The binder covers one face of the target, a nucleotidyltransferase from Phycisphaerae. This enzyme family transfers nucleotide groups onto other molecules. The face is mixed. Leucine, isoleucine and phenylalanine side chains form a greasy patch, acidic residues sit around it, and a nearby loop leaves its backbone open to hydrogen bonds. All the structures and all the outcomes described here were computed, and nothing was measured at the bench.

Target sequence: MVKQELTTRLRTAIEHSPYRPSIKSVAVFGSHLHGTAGPDSDIDVLIDFTPEATIGLLEFIEIQEQLTAALGRKVDLLTPQSLSKYFRNQVLHEAQPVYEA

Starting binder sequence: MSKENFKLLIQLLKALKKVRKGEATLPEALEEIGVSPERRPVVIELLEDNIDAIGDFPTKSEENKKEIKELLKELKKEQ

A model of the two together, with the target as the first chain:
Amino acid sequence: MVKQELTTRLRTAIEHSPYRPSIKSVAVFGSHLHGTAGPDSDIDVLIDFTPEATIGLLEFIEIQEQLTAALGRKVDLLTPQSLSKYFRNQVLHEAQPVYEA
Amino acid sequence: MSKENFKLLIQLLKALKKVRKGEATLPEALEEIGVSPERRPVVIELLEDNIDAIGDFPTKSEENKKEIKELLKELKKEQ
């Protein structure tokens, strides 16, 4: 179960992001999902973009930096497409939605 | 690509961005992210093995591949 403070901060950051029109959904997965994260654990965030989005690697990095600044914790941003098929299915199964357009 | 390898790719591209801005030398930027000279050949191989797998990310695949090729070029200069 992901802490409400974390999900609220993440949702707010996405809602204020200049990239919001390109963002279809955002979810959290990994150790923060299960409440087993240490105080210094990175936050694993899954982001999916709209079909119309023009987001390359450089824009992706900017989004990750913006989220890290907003949460005060290192955000590890990933997309379903950047993962191997096996790992992607596992992540999609466990991720908790935080933002949906 | 594995989650860890994708995270390393992102760190490497951030390092290249710093170097392009004149904020660090490439050896300095790589050391900051834990890529010592001894690890460099393994990192080069990782990038080469995965460059085509980036093709669907998320869009602008040709531009993304171009950035990875530039990163490879910079990593190989220090040979």

On the target, the greasy patch included L57, F60, I61 and L78, the acidic residues included D44, E59, D76 and E65, and the open loop ran from A53 to G56. The starting binder, a minibinder of 79 residues, met this face in two places. Its first helix lay along the patch, with F6, I10 and L13 facing the target and K7 and K17 pairing with acids. A loop from F57 to K60, followed by the last helix, covered the target's open loop and L57. Each mutant below carried two mutations and was compared with the parent sequence, the best design up to that point.

### Mutant 1: positions 7 and 64

The mutations were K to L at position 7, in the first helix, and N to Y at position 64, in the last helix. K7 had formed salt bridges with the target's D44 and D76. N64 had lain against L57 and hydrogen-bonded to its backbone.

The binder with K7L and N64Y was predicted to underperform the parent sequence, which was kept. The model gave no trustworthy placement for either new side chain. Leucine has no charge to offer two acids, which probably hurt, though the pair cannot be separated.

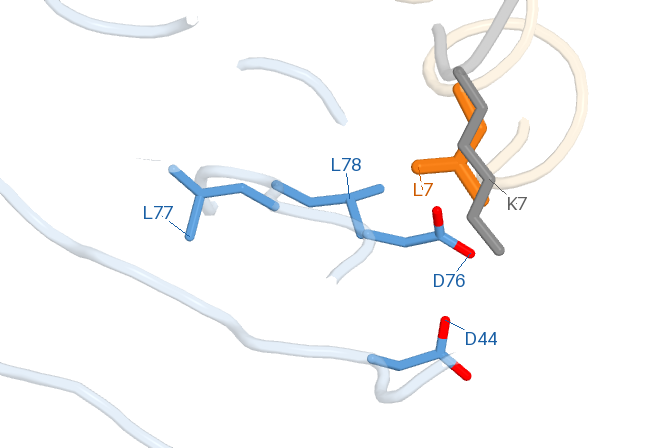
Close-up of K7L, with the old side chain in gray, the new one in orange and target residues D44, D76, L77 and L78 in blue. The close-ups each come from a single predicted structure, whose polar contacts are dashed; a bond that most other predictions lack is treated as absent in the text.

### Mutant 2: positions 54 and 58

The mutations were I to F at position 54, at the edge of the interface in the third helix, and P to F at position 58, in the binding loop. I54 had made only marginal contact with the target's L57. P58 had rested on F49, I55 and G56.

The predicted affinity flag for I54F with P58F read up, and this mutant became the parent sequence. F58 now reached G56, L57, F60 and T79, while F54 remained marginal. Some contacts were lost elsewhere, including the salt bridge from K3 to D44. The larger aromatic ring at position 58 probably covered more of the greasy patch.

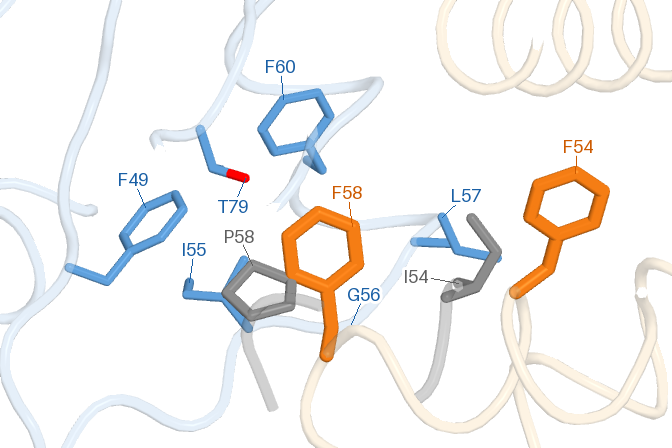
Close-up of P58F and I54F, with target residues F49, I55, G56, L57, F60 and T79.

### Mutant 3: positions 57 and 64

The mutations were F to E at position 57, in the binding loop, and N to H at position 64. In the parent sequence F57 touched Q81 and S82 on the target, and N64 held L57 by contact and by a hydrogen bond to its backbone.

When you put F57E and N64H into the binder, affinity for the target was predicted to fall, and by a large margin. The parent sequence stayed. Neither new side chain was placed with confidence, so the contacts do not explain the drop. Exchanging a greasy ring for a negative charge is a plausible part of it.

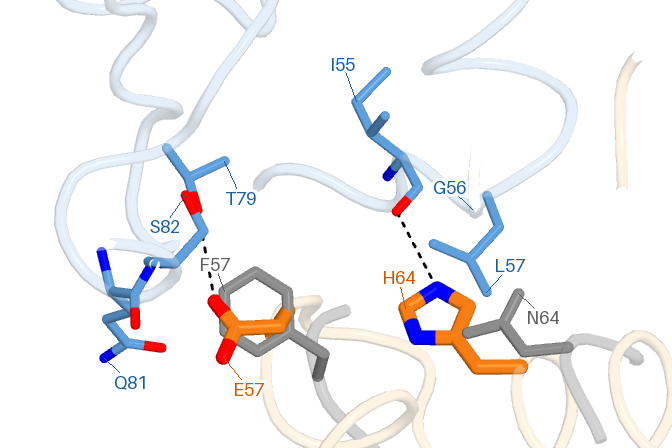
Close-up of F57E and N64H, with target residues I55, G56, L57, T79, Q81 and S82.

### Mutant 4: positions 60 and 67

The mutations were K to I at position 60, at the end of the binding loop, and E to M at position 67, in the last helix. K60 had lain over T54 and G56 and formed a salt bridge with the target's E59. E67 had rested against L58.

The binder with K60I and E67M was predicted to underperform the parent sequence by a wide margin, and it was dropped. The model could not place either residue reliably. Isoleucine cannot pair with E59, so the lost charge is a likely contributor.

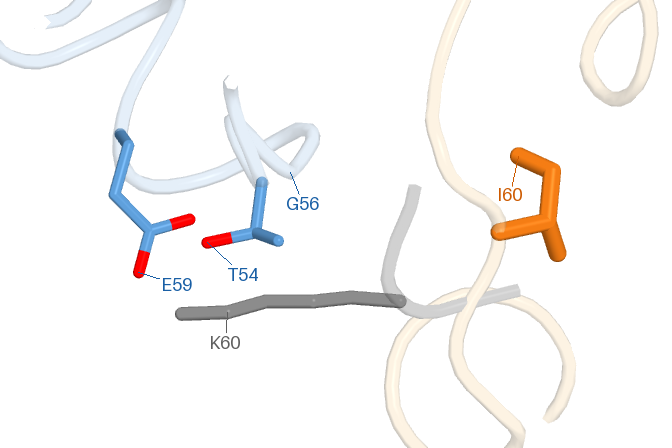
Close-up of K60I, with target residues T54, G56 and E59.

### Mutant 5: positions 57 and 68

The mutations were F to N at position 57 and I to F at position 68, in the last helix. F57 had touched Q81 and S82, and I68 had sat against L57.

The affinity flag for F57N with I68F was predicted down, and far down, so the parent sequence was unchanged. No dependable position emerged for either side chain. Asparagine is smaller and more polar than phenylalanine, which may have weakened the loop's hold, but I68F could equally be responsible.

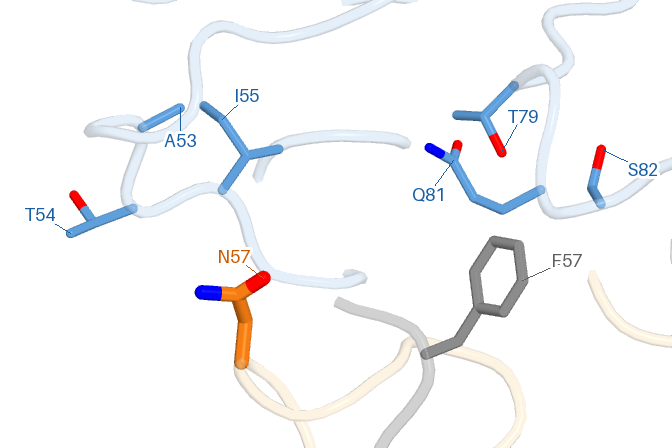
Close-up of F57N, the mutant laid onto the earlier design's pose, with target residues A53, T54, I55, T79, Q81 and S82.

### Mutant 6: positions 59 and 60

The mutations were T to H at position 59 and K to L at position 60, neighbors in the binding loop. T59 had hydrogen-bonded to the backbone of I55 through both its side chain and its own backbone. K60 had paired with E59 and covered T54 and G56.

When you put T59H and K60L into the binder, affinity for the target was predicted to fall steeply. The parent sequence was kept. The modelled pose was too uncertain to read new contacts from. As with isoleucine earlier, leucine could not supply the positive charge facing E59.

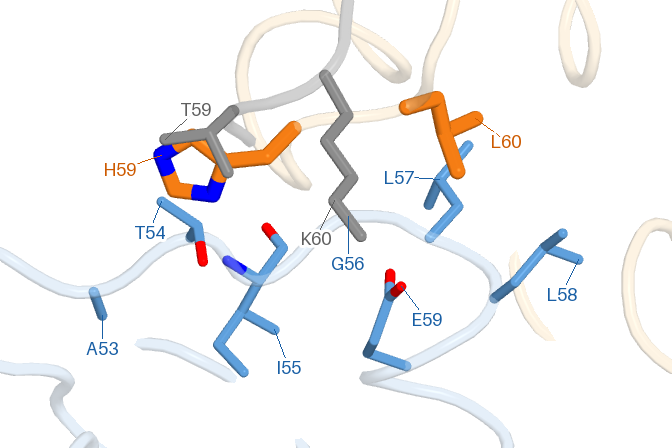
Close-up of K60L and T59H, the mutant laid onto the earlier design's pose, with target residues A53, T54, I55, G56, L57, L58 and E59.

### Mutant 7: positions 64 and 67

The mutations were N to D at position 64 and E to L at position 67, one turn apart in the last helix. N64 had touched L57 and hydrogen-bonded to its backbone, and E67 had rested against L58.

The binder with N64D and E67L was predicted to outperform the parent sequence, and it took over that role. D64 kept the hydrogen bond and also touched G56. L67 still met L58, F58 regained F49 and I55, and T59 added a hydrogen bond to the backbone of A53. A greasy leucine probably suits L58 better than a charged glutamate, though the two mutations were not tested apart.

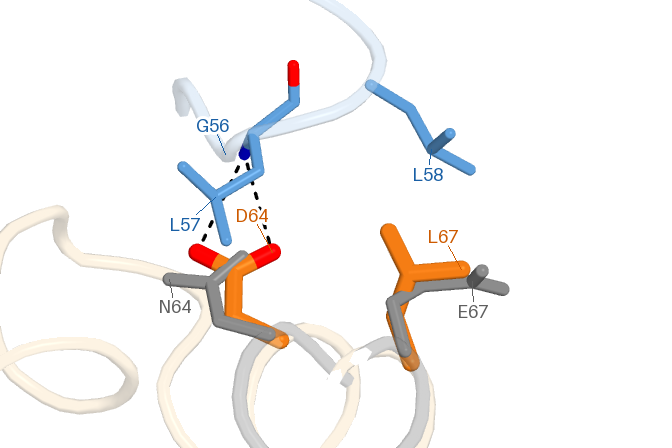
Close-up of N64D and E67L, with target residues G56, L57 and L58.

### Mutant 8: positions 14 and 57

The mutations were K to Y at position 14, in the first helix, and F to H at position 57. K14 had lain against I61, and F57 against Q81 and S82.

For K14Y with F57H the predicted affinity flag was flat, and the parent sequence stayed. Y14 touched E65 instead of I61. H57 kept both of its neighbors and gained a hydrogen bond to T79. Histidine is still a flat ring, which may be why the loop tolerated it.

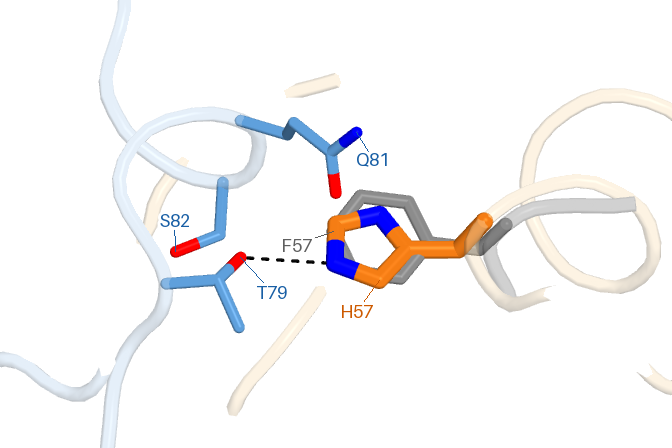
Close-up of F57H, with target residues T79, Q81 and S82.

### Mutant 9: positions 10 and 58

The mutations were I to V at position 10, in the first helix, and F to K at position 58. I10 had pressed against F60 and I61. F58 had the broadest contact in the loop, with F49, I55, G56, L57, F60 and T79.

When you put I10V and F58K into the binder, affinity for the target was predicted to drop sharply, and the mutant was set aside. K58 held no lasting contact, V10 made only light ones, and T59 lost its backbone-to-backbone hydrogen bond with I55. A charged lysine is a poor match for a greasy pocket, which probably explains much of the loss.

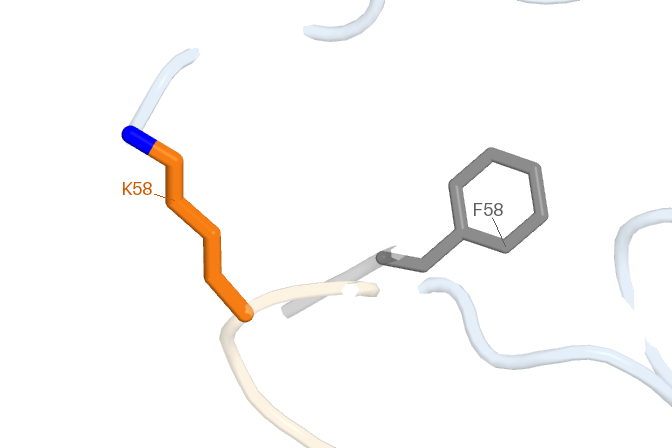
Close-up of F58K, the old binder laid onto the new pose, with no target residue close enough to be drawn.

### Mutant 10: positions 17 and 57

The mutations were K to R at position 17, near the end of the first helix, and F to M at position 57. K17 had formed a salt bridge with E65, and F57 had touched Q81 and S82.

The binder with K17R and F57M was predicted to outperform the parent sequence and replaced it. R17 kept the salt bridge and M57 kept both neighbors. The one listed gain was a backbone-to-backbone hydrogen bond between K60 and I55. Both mutations preserved the character of the old residue, positive at 17 and greasy at 57, but the contacts do not show which one helped.

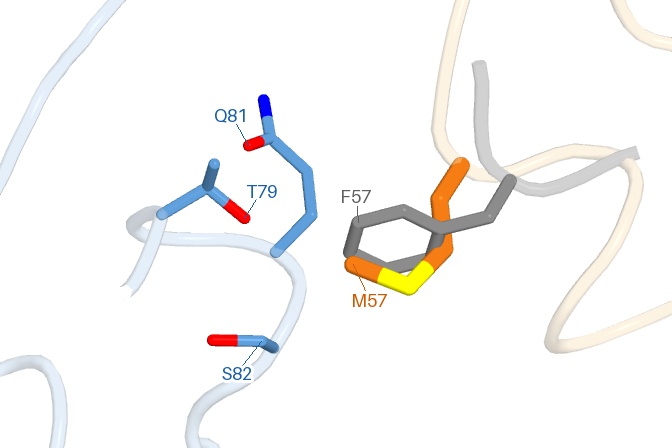
Close-up of F57M, with target residues T79, Q81 and S82.

### Mutant 11: positions 45 and 59

The mutations were E to K at position 45, in the third helix, and T to S at position 59. E45 had no lasting contact with the target. T59 hydrogen-bonded to the backbones of A53 and I55.

The predicted affinity flag for E45K with T59S was flat, so the parent sequence was retained. K45 also stayed clear of the target, and S59 kept every hydrogen bond. Serine carries the same hydroxyl group as threonine, which probably accounts for the even result.

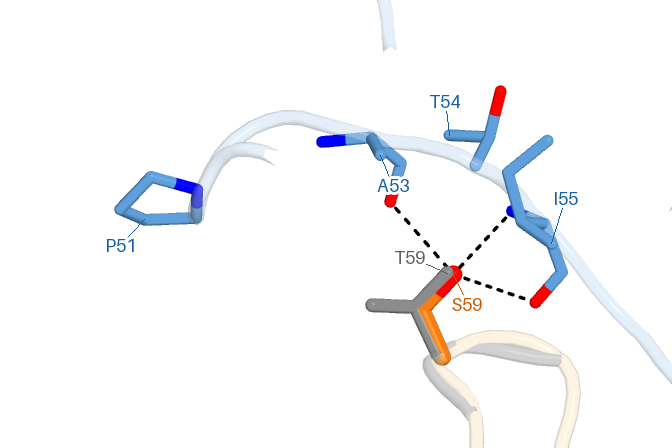
Close-up of T59S, with target residues P51, A53, T54 and I55.

### Mutant 12: positions 59 and 68

The mutations were T to E at position 59 and I to L at position 68. T59 had its hydrogen bonds to A53 and I55, and I68 sat against L57.

When you put T59E and I68L into the binder, affinity for the target was predicted to fall, and the mutant was not kept. E59 of the binder held only the backbone-to-backbone bond with I55, while L68 still met L57. The missing side-chain hydrogen bonds are the likeliest cause.

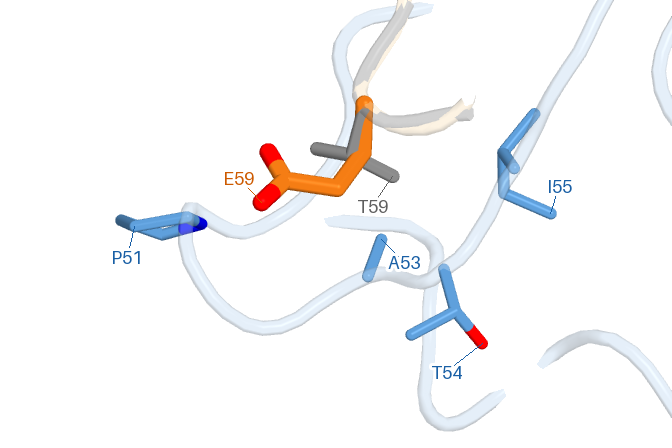
Close-up of T59E, with target residues P51, A53, T54 and I55.

### Mutant 13: positions 58 and 60

The mutations were F to Y at position 58 and K to V at position 60. F58 filled the greasy pocket, and K60 combined its salt bridge to E59 with a backbone bond to I55.

The binder with F58Y and K60V was predicted to underperform the parent sequence badly, and it went no further. Neither residue settled into a credible position. Valine has no charge for E59, a plausible cause, and the effect of tyrosine's added hydroxyl cannot be separated from it.

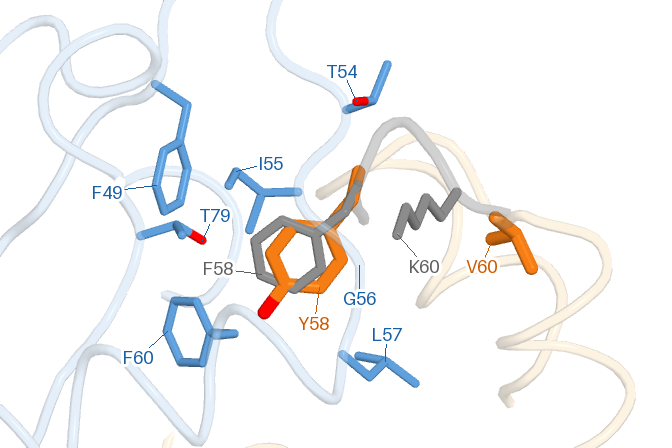
Close-up of F58Y and K60V, with target residues F49, T54, I55, G56, L57, F60 and T79.

### Mutant 14: positions 10 and 64

The mutations were I to V at position 10 and D to H at position 64. I10 touched F60 and I61. D64 touched G56 and L57 and hydrogen-bonded to the backbone of L57.

The predicted affinity flag for I10V with D64H was down by a large step, and the parent sequence held. H64 kept all of D64's contacts, whereas V10 lost I61. Valine's smaller side chain may have left the patch less well filled, but that seems a thin explanation for so large a drop.

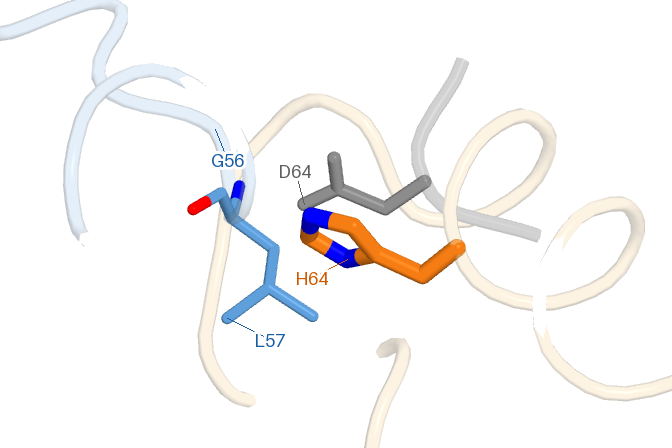
Close-up of D64H, with target residues G56 and L57.

### Mutant 15: positions 11 and 45

The mutations were Q to K at position 11, in the first helix, and E to K at position 45. Q11 had only grazed the target's K74, and E45 touched nothing.

When you put Q11K and E45K into the binder, affinity for the target was predicted to hold, and the parent sequence remained. K11 came near K74, a pairing of like charges, and K45 again made no contact. Both positions lie at the margin, which probably limits their influence.

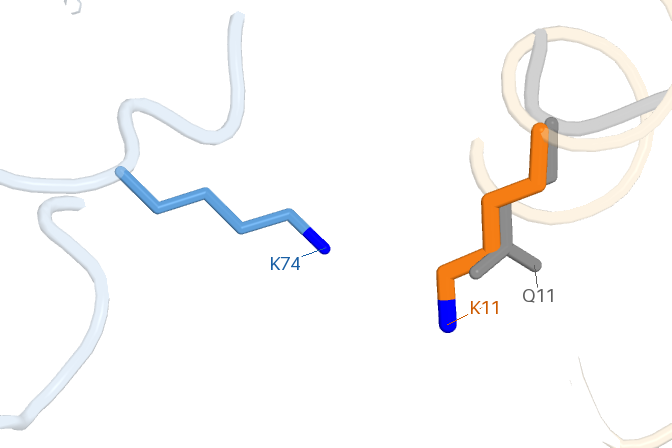
Close-up of Q11K, with target residue K74.

### Mutant 16: positions 60 and 64

The mutations were K to R at position 60 and D to A at position 64. K60 had its salt bridge to E59, its backbone bond to I55 and contacts along the target's loop. D64 had its hydrogen bond to L57.

The binder with K60R and D64A was predicted to underperform the parent sequence by a wide margin. R60 kept only the salt bridge, and A64 kept only its contact with L57. Alanine cannot make the side-chain hydrogen bond, a likely part of the loss.

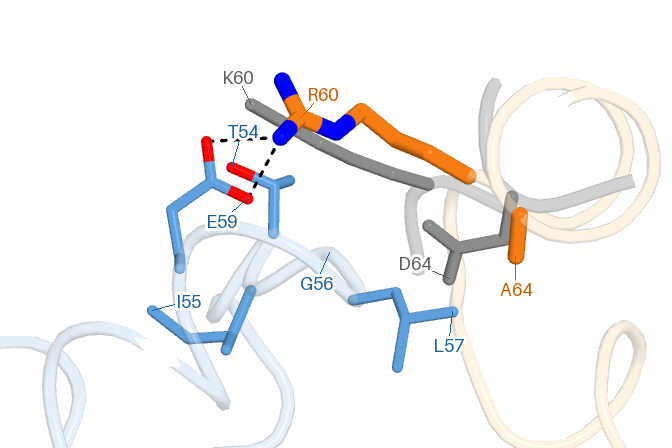
Close-up of K60R and D64A, with target residues T54, I55, G56, L57 and E59.

### The best design

The best design overall was therefore the parent sequence set by mutant 10. It carried I54F, P58F, N64D, E67L, K17R and F57M, and was predicted to bind far better than the starting binder.

Final binder sequence: MSKENFKLLIQLLKALRKVRKGEATLPEALEEIGVSPERRPVVIELLEDNIDAFGDMFTKSEEDKKLIKELLKELKKEQ

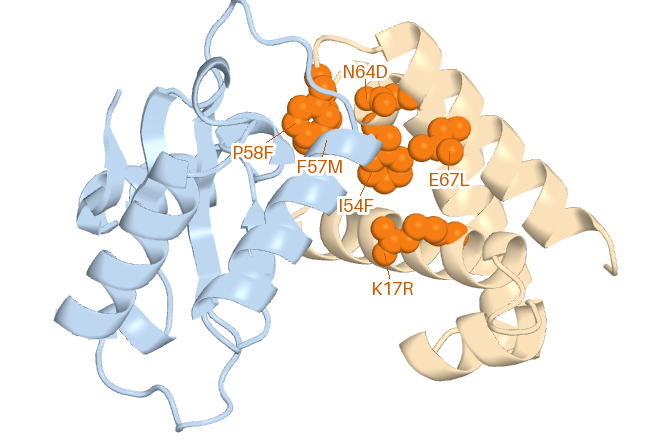
The whole final complex, with the target in pale blue, the binder in pale orange and the side chains that differ from the start as orange spheres.

### What this target wants from a binder

The predictions favored a binder whose loop, positions 57 to 60, carried much of the interface. Position 58 called for a large greasy ring: phenylalanine was carried forward, while lysine lost its contacts, and tyrosine was tried only in a losing pair. Position 57 favored methionine or phenylalanine and tolerated histidine, but glutamate and asparagine appeared only in mutants that fell far. Position 59 wanted a small hydroxyl residue, threonine or serine. Position 60 was best left as lysine, since isoleucine, leucine, valine and even arginine all came with large predicted losses, each alongside a second mutation.

In the last helix, the predictions favored aspartate at 64 and leucine at 67, which arrived together, and isoleucine at 68. In the first helix they favored isoleucine at 10, lysine at 7 facing D44 and D76, and a positive residue at 17 facing E65. Positions 11 and 45 appeared to matter little. The main things to avoid were charge in the greasy pocket, loss of the positive charge opposite E59, and loss of the side-chain hydrogen bonds to the target's open loop.